# Tuning a nanobody against a bacterial alpha/beta hydrolase

The most distinctive residue at this site is a loop tryptophan, which follows a phenylalanine and a proline to form a hydrophobic patch with charged residues nearby. The target is a bacterial alpha/beta hydrolase, and the binder is a 112-residue nanobody. Every structure here, and every gain, loss or tie, is computed rather than measured.

Target: MNKVNSNHSVYVLVHGAWHGGWCWKKVKALLEPKGHMVYTPTLTGLGERSHLLTPKIDLSTHIEDIVSMLEYEDLYNVILVGHSYAGMVISGVAEKVANRISRLVYLDAFLPEDKKSIVDYLVIPSLNTIVSSKGDGWRIPFLGTLEDLGVRDRKDIDWVKVRVGDQPYKTFTETIDLTQRGSNIPGTFIQLSRFPWFVDAGERAKRMGFNYYQMLSGGHNAMISAPNETALSILQIP

Starting binder: EVQLVESGGGLVQAGGSLRLSCVASGIDVEEYQLAWYRQPPGNERDWVATIKRENTYYADSVKGRFTVSRDNAKNTLYLQMNSLEPEDTATYYCWDFGEFIWGQGTLVTVSS

Structure prediction before any mutation:
């Protein structure tokens, strides 16, 4: 007799830049049969909410998306998982509603310090040019390739390619305000070693006393390319 | 046009040293965030070291043996590799992870 129902957790899986809740489809399908509640919200202006994309969307908008979801769904003891960009989002959520969150999980994600924005951690010299020439001054088109992010299976590439969308520029430039309100929430950092945007965040996580480990396969988009290993990593978080 | 050109690879005996160079053009290495990767024969590329502003980061397998640095006047990133082991045999790449631009690679062979 296994104890599938004796340890029910509530997971909120927050997608990174350019993606949507859709990117968790395979991982959600692996977690829910084990009796867990799994939410995969889509941030304003992305995925199936792309019709809401406007120049006013910023990091605060995305933080409020998740805060409101937690409040309206009446969720407590949440394992809050942020992929990539969403490290900024979950950190801001923890600042506002720490009492609802039992653990923060940074899946190859920014781990922000007070008063910092993404552009303080990641220098993209052509960013302003790209935003002005291809994003009407306020959108960031998808940067790089899916192969660089570890998505190499043709069916996965075709599936992802039609679903990624432009990222609001203000989500990268707005600074985050952190006061230590969330500092008592246990943290886990999962490093995907082939994507260097987050090596500094991983090292900071170690210094802060986070649980830290690496996934050896899957690349940055492991929730798509290596969903079984990703689901196992999430399930093993104490 | 942005280009990264690696050089300095070659054959070296175990215990030896090499210094790799990555010369950048079209970008300013002082302002960019750059990484060294390596691809062992028959394997995928694996992260070696990153330099972001004044901070350096290393994979556990190379920590203490490899040092990344840059010379802003020459627009060049360096990887000093000491105490080389046969397991360090790989093609070494310089990567501009802000612009997603790879160099062509330079082969390092460490013989026992």
């Amino acid at each position: 007799m296994n104890k599938v129902n004796s340890n029910h957790s509530v997971y909120v899986l927050v997608h990174g830049a350019w993606h949507g809740g859709w990117c968790w489809k395979k991982v959600k399908a692996l977690l829910e049969p084990k009796g867990h509640m799994v939410y995969t919200p889509t941030l304003t202006g992305l995925g199936e909410r792309s019709h809401l994309l406007t120049p006013k969307i910023d990091l605060s908008t995305h933080i409020e998306d998740i805060v409101s979801m937690l409040e309206y769904e009446d969720l407590y003891n949440v394992i809050l998982v942020g992929h990539s960009y969403a490290g900024m989002v979950i950190s801001g959520v923890a600042e506002k509603v720490a009492n609802r969150i039992s653990r923060l999980v940074y899946l190859d994600a920014f781990l922000p310090e007070d008063k910092k924005s993404i552009v303080d951690y990641l220098v993209i010299p052509s960013l302003n040019t790209i935003v002005s020439s291809k994003g009407d001054g306020w959108r960031i088109p998808f940067l790089g390739t899916l192969e660089d992010l570890g998505v190499r299976d043709r069916k996965d590439i075709d599936w992802v390619k039609v679903r990624v969308g432009d990222q609001p520029y203000k989500t990268f430039t707005e600074t985050i305000d952190l006061t230590q309100r969330g500092s008592n929430i246990p943290g886990t950092f999962i490093q995907l070693s082939r994507f260097p945007w987050f090596v500094d965040a991983g090292e900071r996580a170690k210094r802060m006393g986070f649980n830290y480990y690496q996934m050896l396969s899957g690349g940055h988009n492991a929730m798509i390319s290596a969903p079984n290993e990703t689901a196992l990593s999430i399930l093993q978080i104490p | 046009e942005v280009q990264l050109v690696e050089s300095g690879g070659g054959l070296v005996q175990a215990g030896g040293s090499l210094r790799l160079s990555c010369v950048a053009s079209g970008i300013d290495v002082e302002e960019y965030q750059l990484a060294w990767y390596r691809q062992p024969p028959g394997n995928e590329r694996d992260w070696v070291a990153t330099i972001k502003r004044e901070n350096t980061y290393y994979a556990d397998s190379v920590k203490g043996r490899f040092t990344v640095s840059r010379d802003n006047a020459k627009n060049t990133l360096y990887l000093q590799m000491n105490s080389l082991e046969p397991e360090d045999t790989a093609t070494y790449y310089c990567w501009d992870f802000g612009e997603f631009i790879w160099g062509q690679g330079t082969l390092v062979t460490v013989s026992s």

Numbering is sequential along each chain, with no antibody scheme. The binder's CDR3 residues W95, F97 and F100 cover the target's F195, P196 and W197. CDR1 meets the target's Y121 to P125 stretch, and CDR2 faces the helix carrying V199 and D200. Each mutant is made from the template, meaning the best design so far, and compared with it.

## 1. Y32I

The Y32I mutant is predicted to bind more tightly than the starting design. The CDR1 tyrosine rests against target P125, whereas isoleucine finds no consistent partner in this model. Elsewhere, binder I27 now reaches P125, and binder K52 gains a hydrogen bond to the backbone of target W197. The benefit may therefore be indirect, with a less bulky side chain letting the loops settle. Y32I goes into the template.

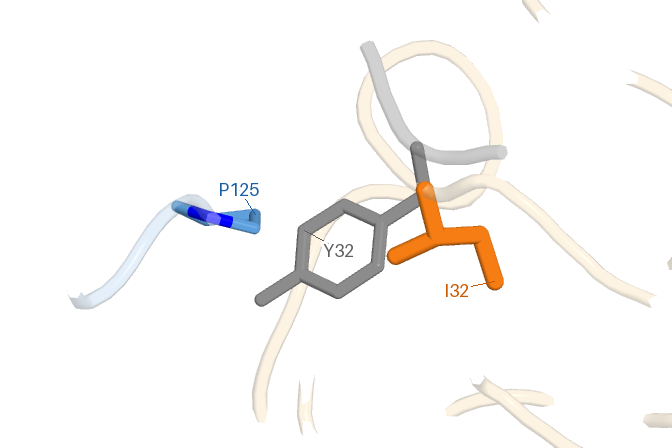
Y32I beside target P125, with the old side chain gray, the new one orange and the target's residues blue. These views use one predicted model apiece and draw its polar contacts as dashes; the text goes by what most predictions agree on, which may be fewer bonds.

## 2. E31K

With E31K, the modelled grip on the target neither tightens nor loosens. This CDR1 glutamate only grazes target V123 and P125, and lysine just brushes V123. Reversing a charge probably matters little so near the edge, with no charged partner in contact. The template keeps E31.

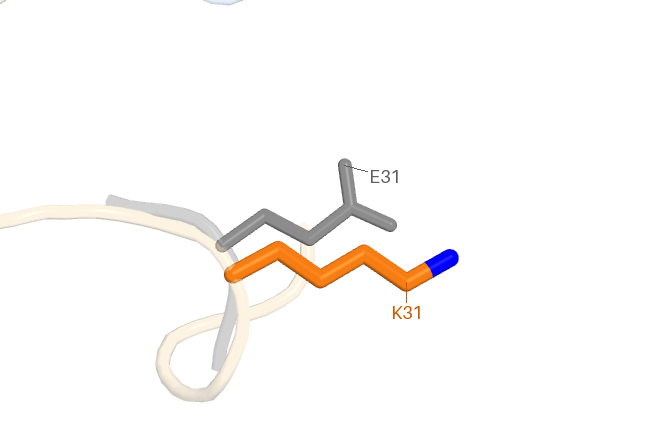
E31K, with no target residue close enough to be drawn.

## 3. F100L

For F100L, the predicted call is reduced binding. In CDR3, phenylalanine lies against target L143, G144, F195 and W197. Leucine keeps L143 and G144 but misses the aromatic pair, and binder F97 leaves target L122. Those losses plausibly outweigh a new salt bridge from binder D46 to target R194 and new packing of binder W102 against target D148. F100 stays.

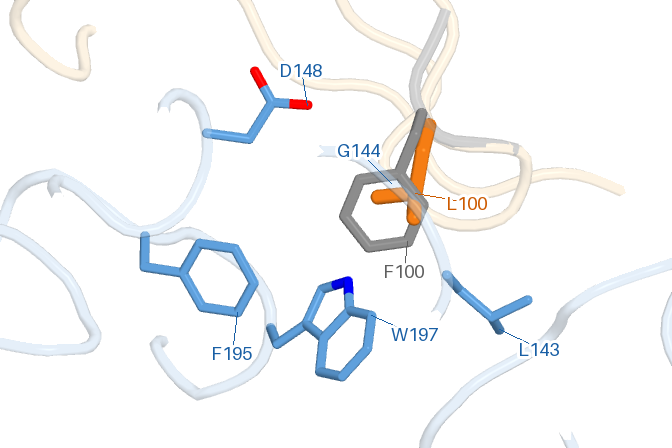
F100L among target L143, G144, D148, F195 and W197.

## 4. Q33K

The Q33K mutant is predicted to bind far less tightly than the template. The CDR1 glutamine nestles against target L122 and V123 and hydrogen-bonds to the V123 backbone. With lysine, the binder cannot be placed reliably, so there are no new contacts to interpret. A reasonable guess is that a positive charge is costly to bury among these nonpolar side chains. The substitution is dropped.

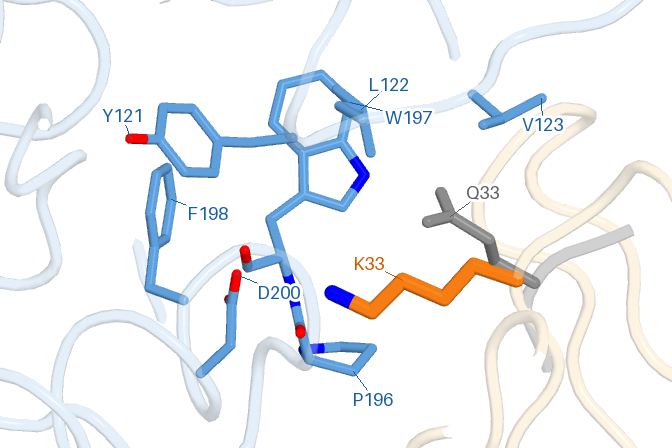
Q33K laid onto the template's pose, with target Y121, L122, V123, P196, W197, F198 and D200.

## 5. T50V

The computed grip tightens with T50V. Threonine in CDR2 touches target V199, while valine touches both V199 and P196, and binder D46 also settles against target R194. Valine is close to threonine in shape but has a methyl in place of the hydroxyl, which probably suits this nonpolar surface better. The template is now Y32I/T50V.

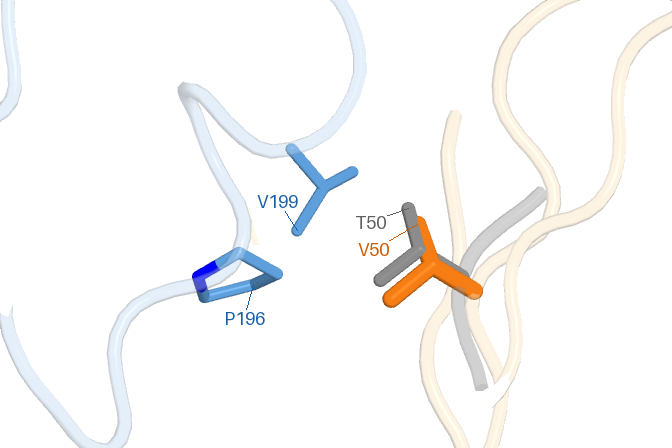
T50V next to target P196 and V199.

## 6. A35M

Next is A35M, and the prediction is weaker binding. Both alanine and methionine contact target P196 from this CDR1 position, so the longer chain finds no new partner. Meanwhile, binder E44, V50 and W95 lose their packing against target R194, V199 and D148, respectively. The extra bulk may be propping the surfaces apart. A35 is retained.

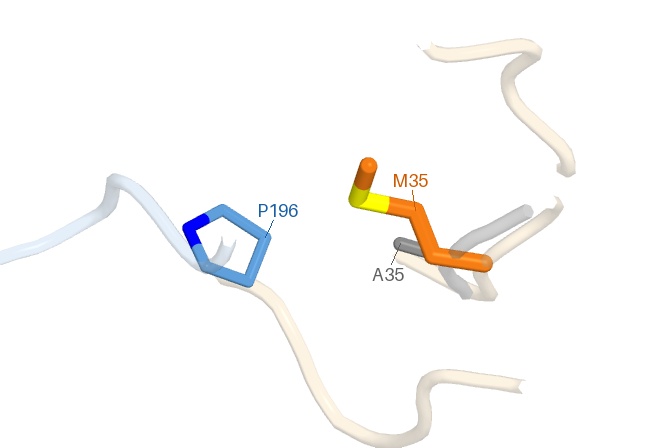
A35M against target P196.

## 7. I32M

The I32M mutant is expected to bind about as tightly as the template. In the current template, I32 does touch target P125, while methionine makes no lasting contact. Binder Q33 and K52 gain contacts with target W197, but others go, including the K52 hydrogen bond to the target Y121 backbone. Direct contact from position 32 seems dispensable. The template keeps isoleucine.

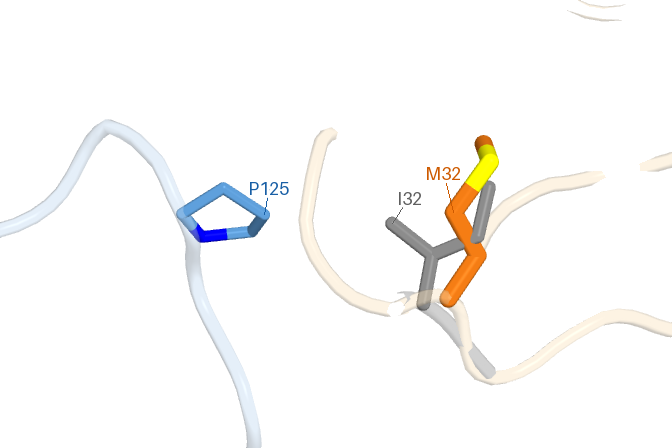
I32M near target P125.

## 8. F100E

F100E leaves the predicted grip about where it was. Phenylalanine spans target L143, G144, D148, F195 and W197, whereas glutamate touches only G144, and the binder shifts its pose. Binder Q33 and A35 now lean on target W197, while binder Y37 loses its hydrogen bond to the target R194 backbone. The shift may compensate for the missing ring, but the contacts do not really explain why glutamate fares better than leucine. F100 remains.

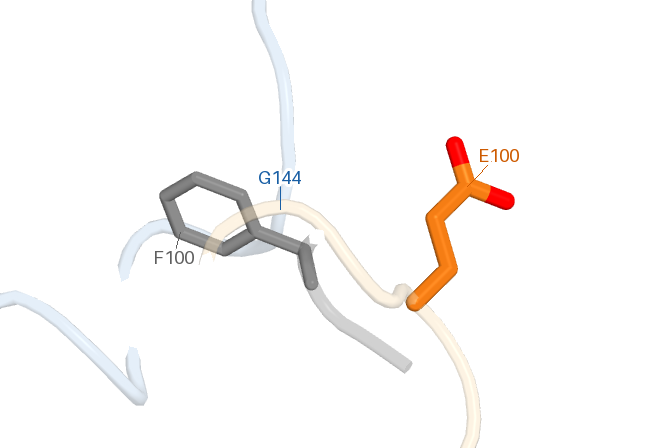
F100E with target G144, the old binder laid onto the new pose.

## 9. F97W

The computed verdict on F97W is reduced binding. Tryptophan preserves this CDR3 position's packing against target P196 and W197 and its backbone hydrogen bond to W197, and it adds target L122. However, binder Y37 comes off target P196, binder V50 comes off target V199, and binder K52 loses its bond to the W197 backbone. The larger ring seems to fit at its neighbours' expense, and the template keeps F97.

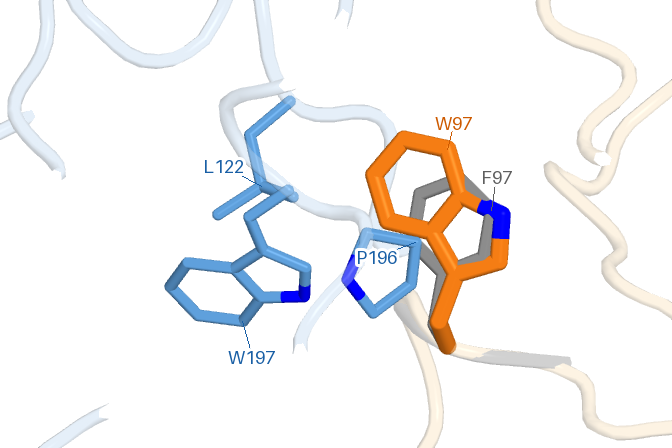
F97W with target L122, P196 and W197.

## 10. Q33M

The Q33M mutant binds about as tightly as the template in the prediction. Methionine gives up the hydrogen bond to the target V123 backbone but lies against both L122 and V123, so nonpolar packing may replace the polar contact. This suggests that lysine's trouble here comes from its charge more than from losing glutamine's bond. Q33 stays.

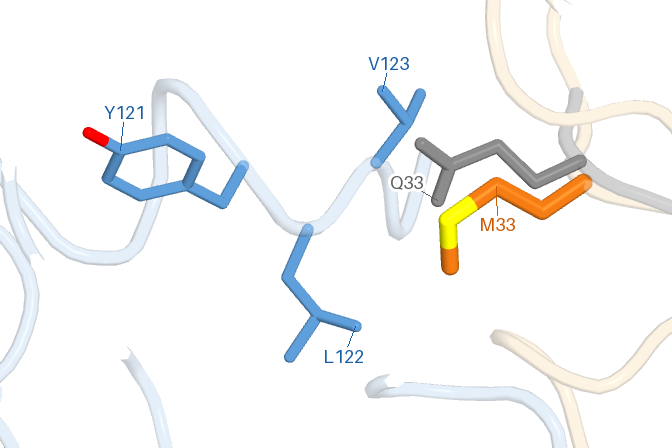
Q33M beside target Y121, L122 and V123.

## 11. R53N

The modelled grip is no firmer or looser with R53N. The CDR2 arginine hydrogen-bonds to the backbone of target D120, while asparagine has no regular partner. Binder Q33 and K52 pick up contacts with target W197 as binder V50 and W95 lose some packing. The D120 bond appears to be either minor or replaceable. The template is unchanged.

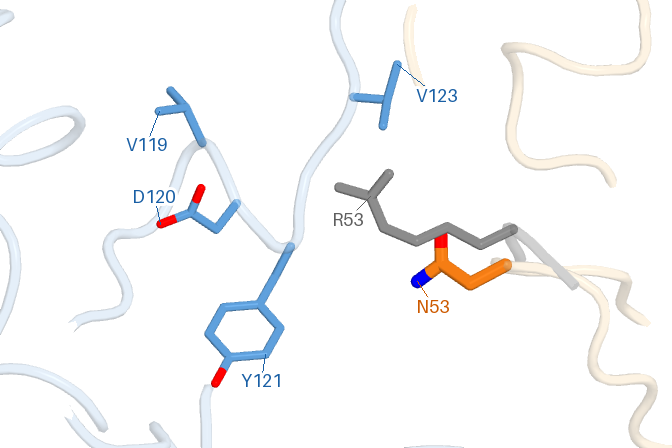
R53N near target V119, D120, Y121 and V123.

## 12. K52H

For K52H, the predicted call is no real change. Histidine retains this CDR2 position's hydrogen bond to the target Y121 backbone and its packing against D200, but loses the D200 salt bridge and the W197 backbone bond. Binder N55 and Y57 now hydrogen-bond to D200, which may satisfy the carboxylate just as well. K52 is kept.

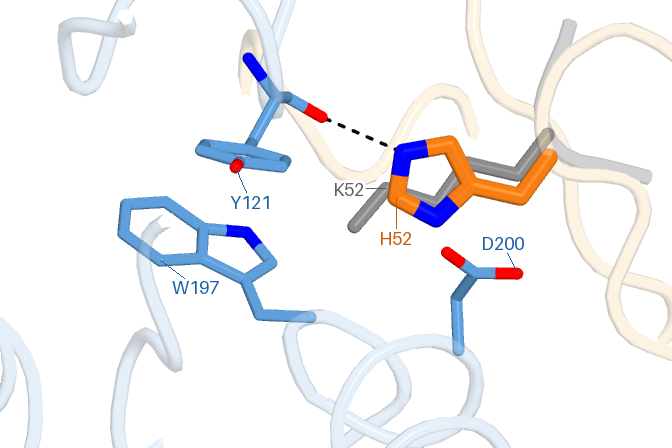
K52H with target Y121, W197 and D200.

## 13. Y57V

The Y57V mutant roughly matches the template in computed binding. The CDR2 tyrosine lies along target V199, D200 and E203, and valine still reaches V199 and E203. A small hydrophobic side chain apparently covers enough of this helix. With no gain, Y57 stays.

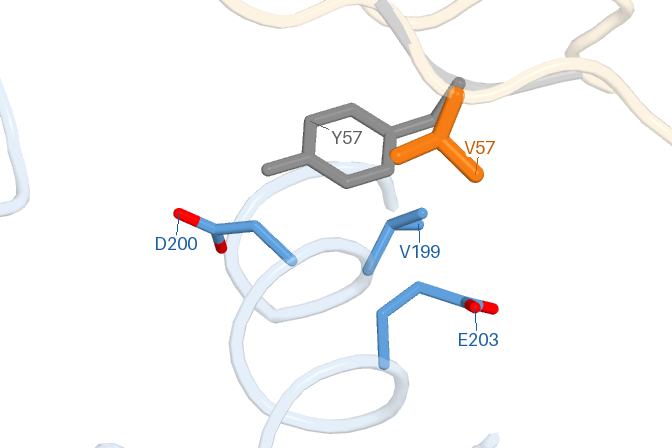
Y57V alongside target V199, D200 and E203.

## 14. F100Y

The predicted grip holds steady with F100Y. Tyrosine keeps phenylalanine's contacts with target L143, G144, D148 and W197, though not F195, and binder Q33 gains target L122. The ring probably does much the same job, with no evident benefit from the hydroxyl. The substitution is not carried forward.

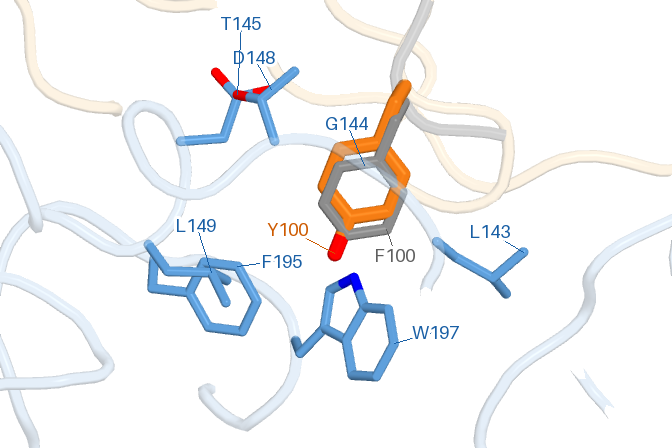
F100Y among target L143, G144, T145, D148, L149, F195 and W197.

## 15. R53K

R53K comes next, with essentially no predicted effect on binding. Lysine hydrogen-bonds to the target D120 backbone just as arginine does, which is natural for another long, positively charged donor. Binder F100 also picks up target L149, without a clear payoff. The template retains R53.

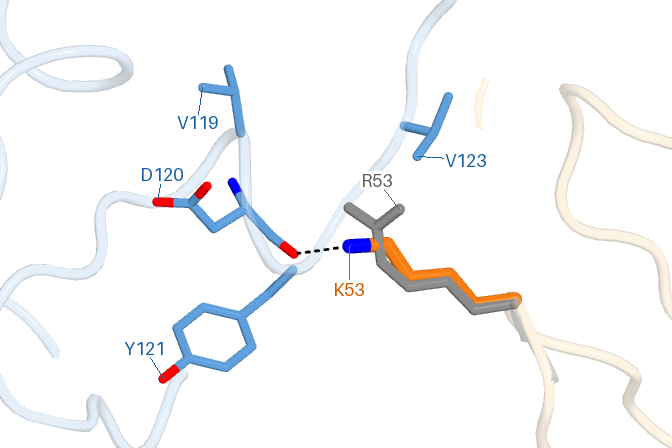
R53K near target V119, D120, Y121 and V123.

## 16. I27M

The I27M mutant is modelled as binding about as tightly as the template. Either side chain rests on target P125 from CDR1, suggesting that the proline ring accepts nonpolar partners of different shapes. I27 stays.

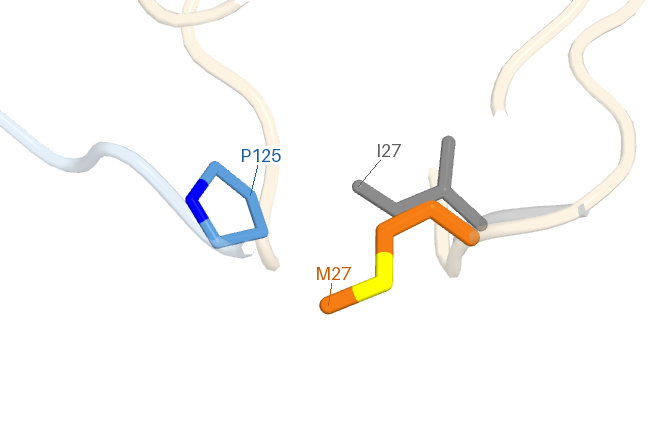
I27M beside target P125.

## What this target wants

The best design overall is Y32I/T50V. It is predicted to bind far better than the starting binder, and its interface is modelled with confidence.

Final binder: EVQLVESGGGLVQAGGSLRLSCVASGIDVEEIQLAWYRQPPGNERDWVAVIKRENTYYADSVKGRFTVSRDNAKNTLYLQMNSLEPEDTATYYCWDFGEFIWGQGTLVTVSS

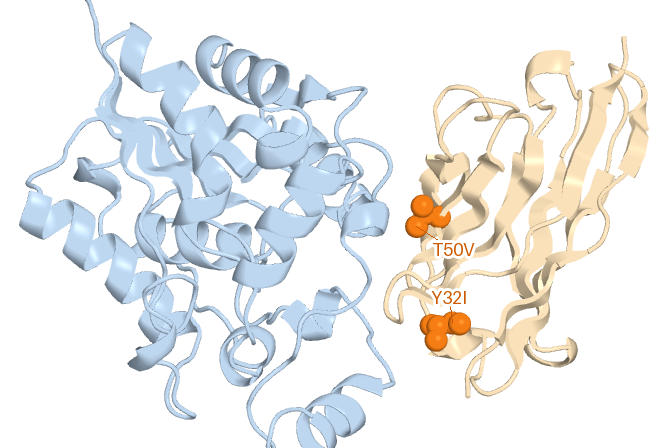
The final complex, with the target pale blue, the binder pale orange and the Y32I/T50V side chains as orange spheres.

The predictions favor close nonpolar packing over the target's F195, P196, W197 and V199, supplied by binder A35, Y37, W47, V50, W95, F97 and F100. Around that core, binder E44 forms salt bridges with target R152 and R194, binder K52 pairs with target D200, and binder E99 hydrogen-bonds to target S126. Of these polar binder residues only K52 is tested, and histidine serves about as well.

On the binder, the predictions prefer valine to threonine at 50, and an aliphatic side chain to tyrosine at 32. Position 35 does better small, 97 does better as phenylalanine, and 33 takes glutamine or methionine. Position 100 accepts phenylalanine or tyrosine, and even glutamate with a shifted pose. Positions 27, 31, 53 and 57 tolerate the substitutions tried but gain nothing from them.

For predicted binding, avoid lysine at 33 above all, along with leucine at 100 and extra bulk at 35 or 97, where a larger side chain appears to cost contacts elsewhere in the interface.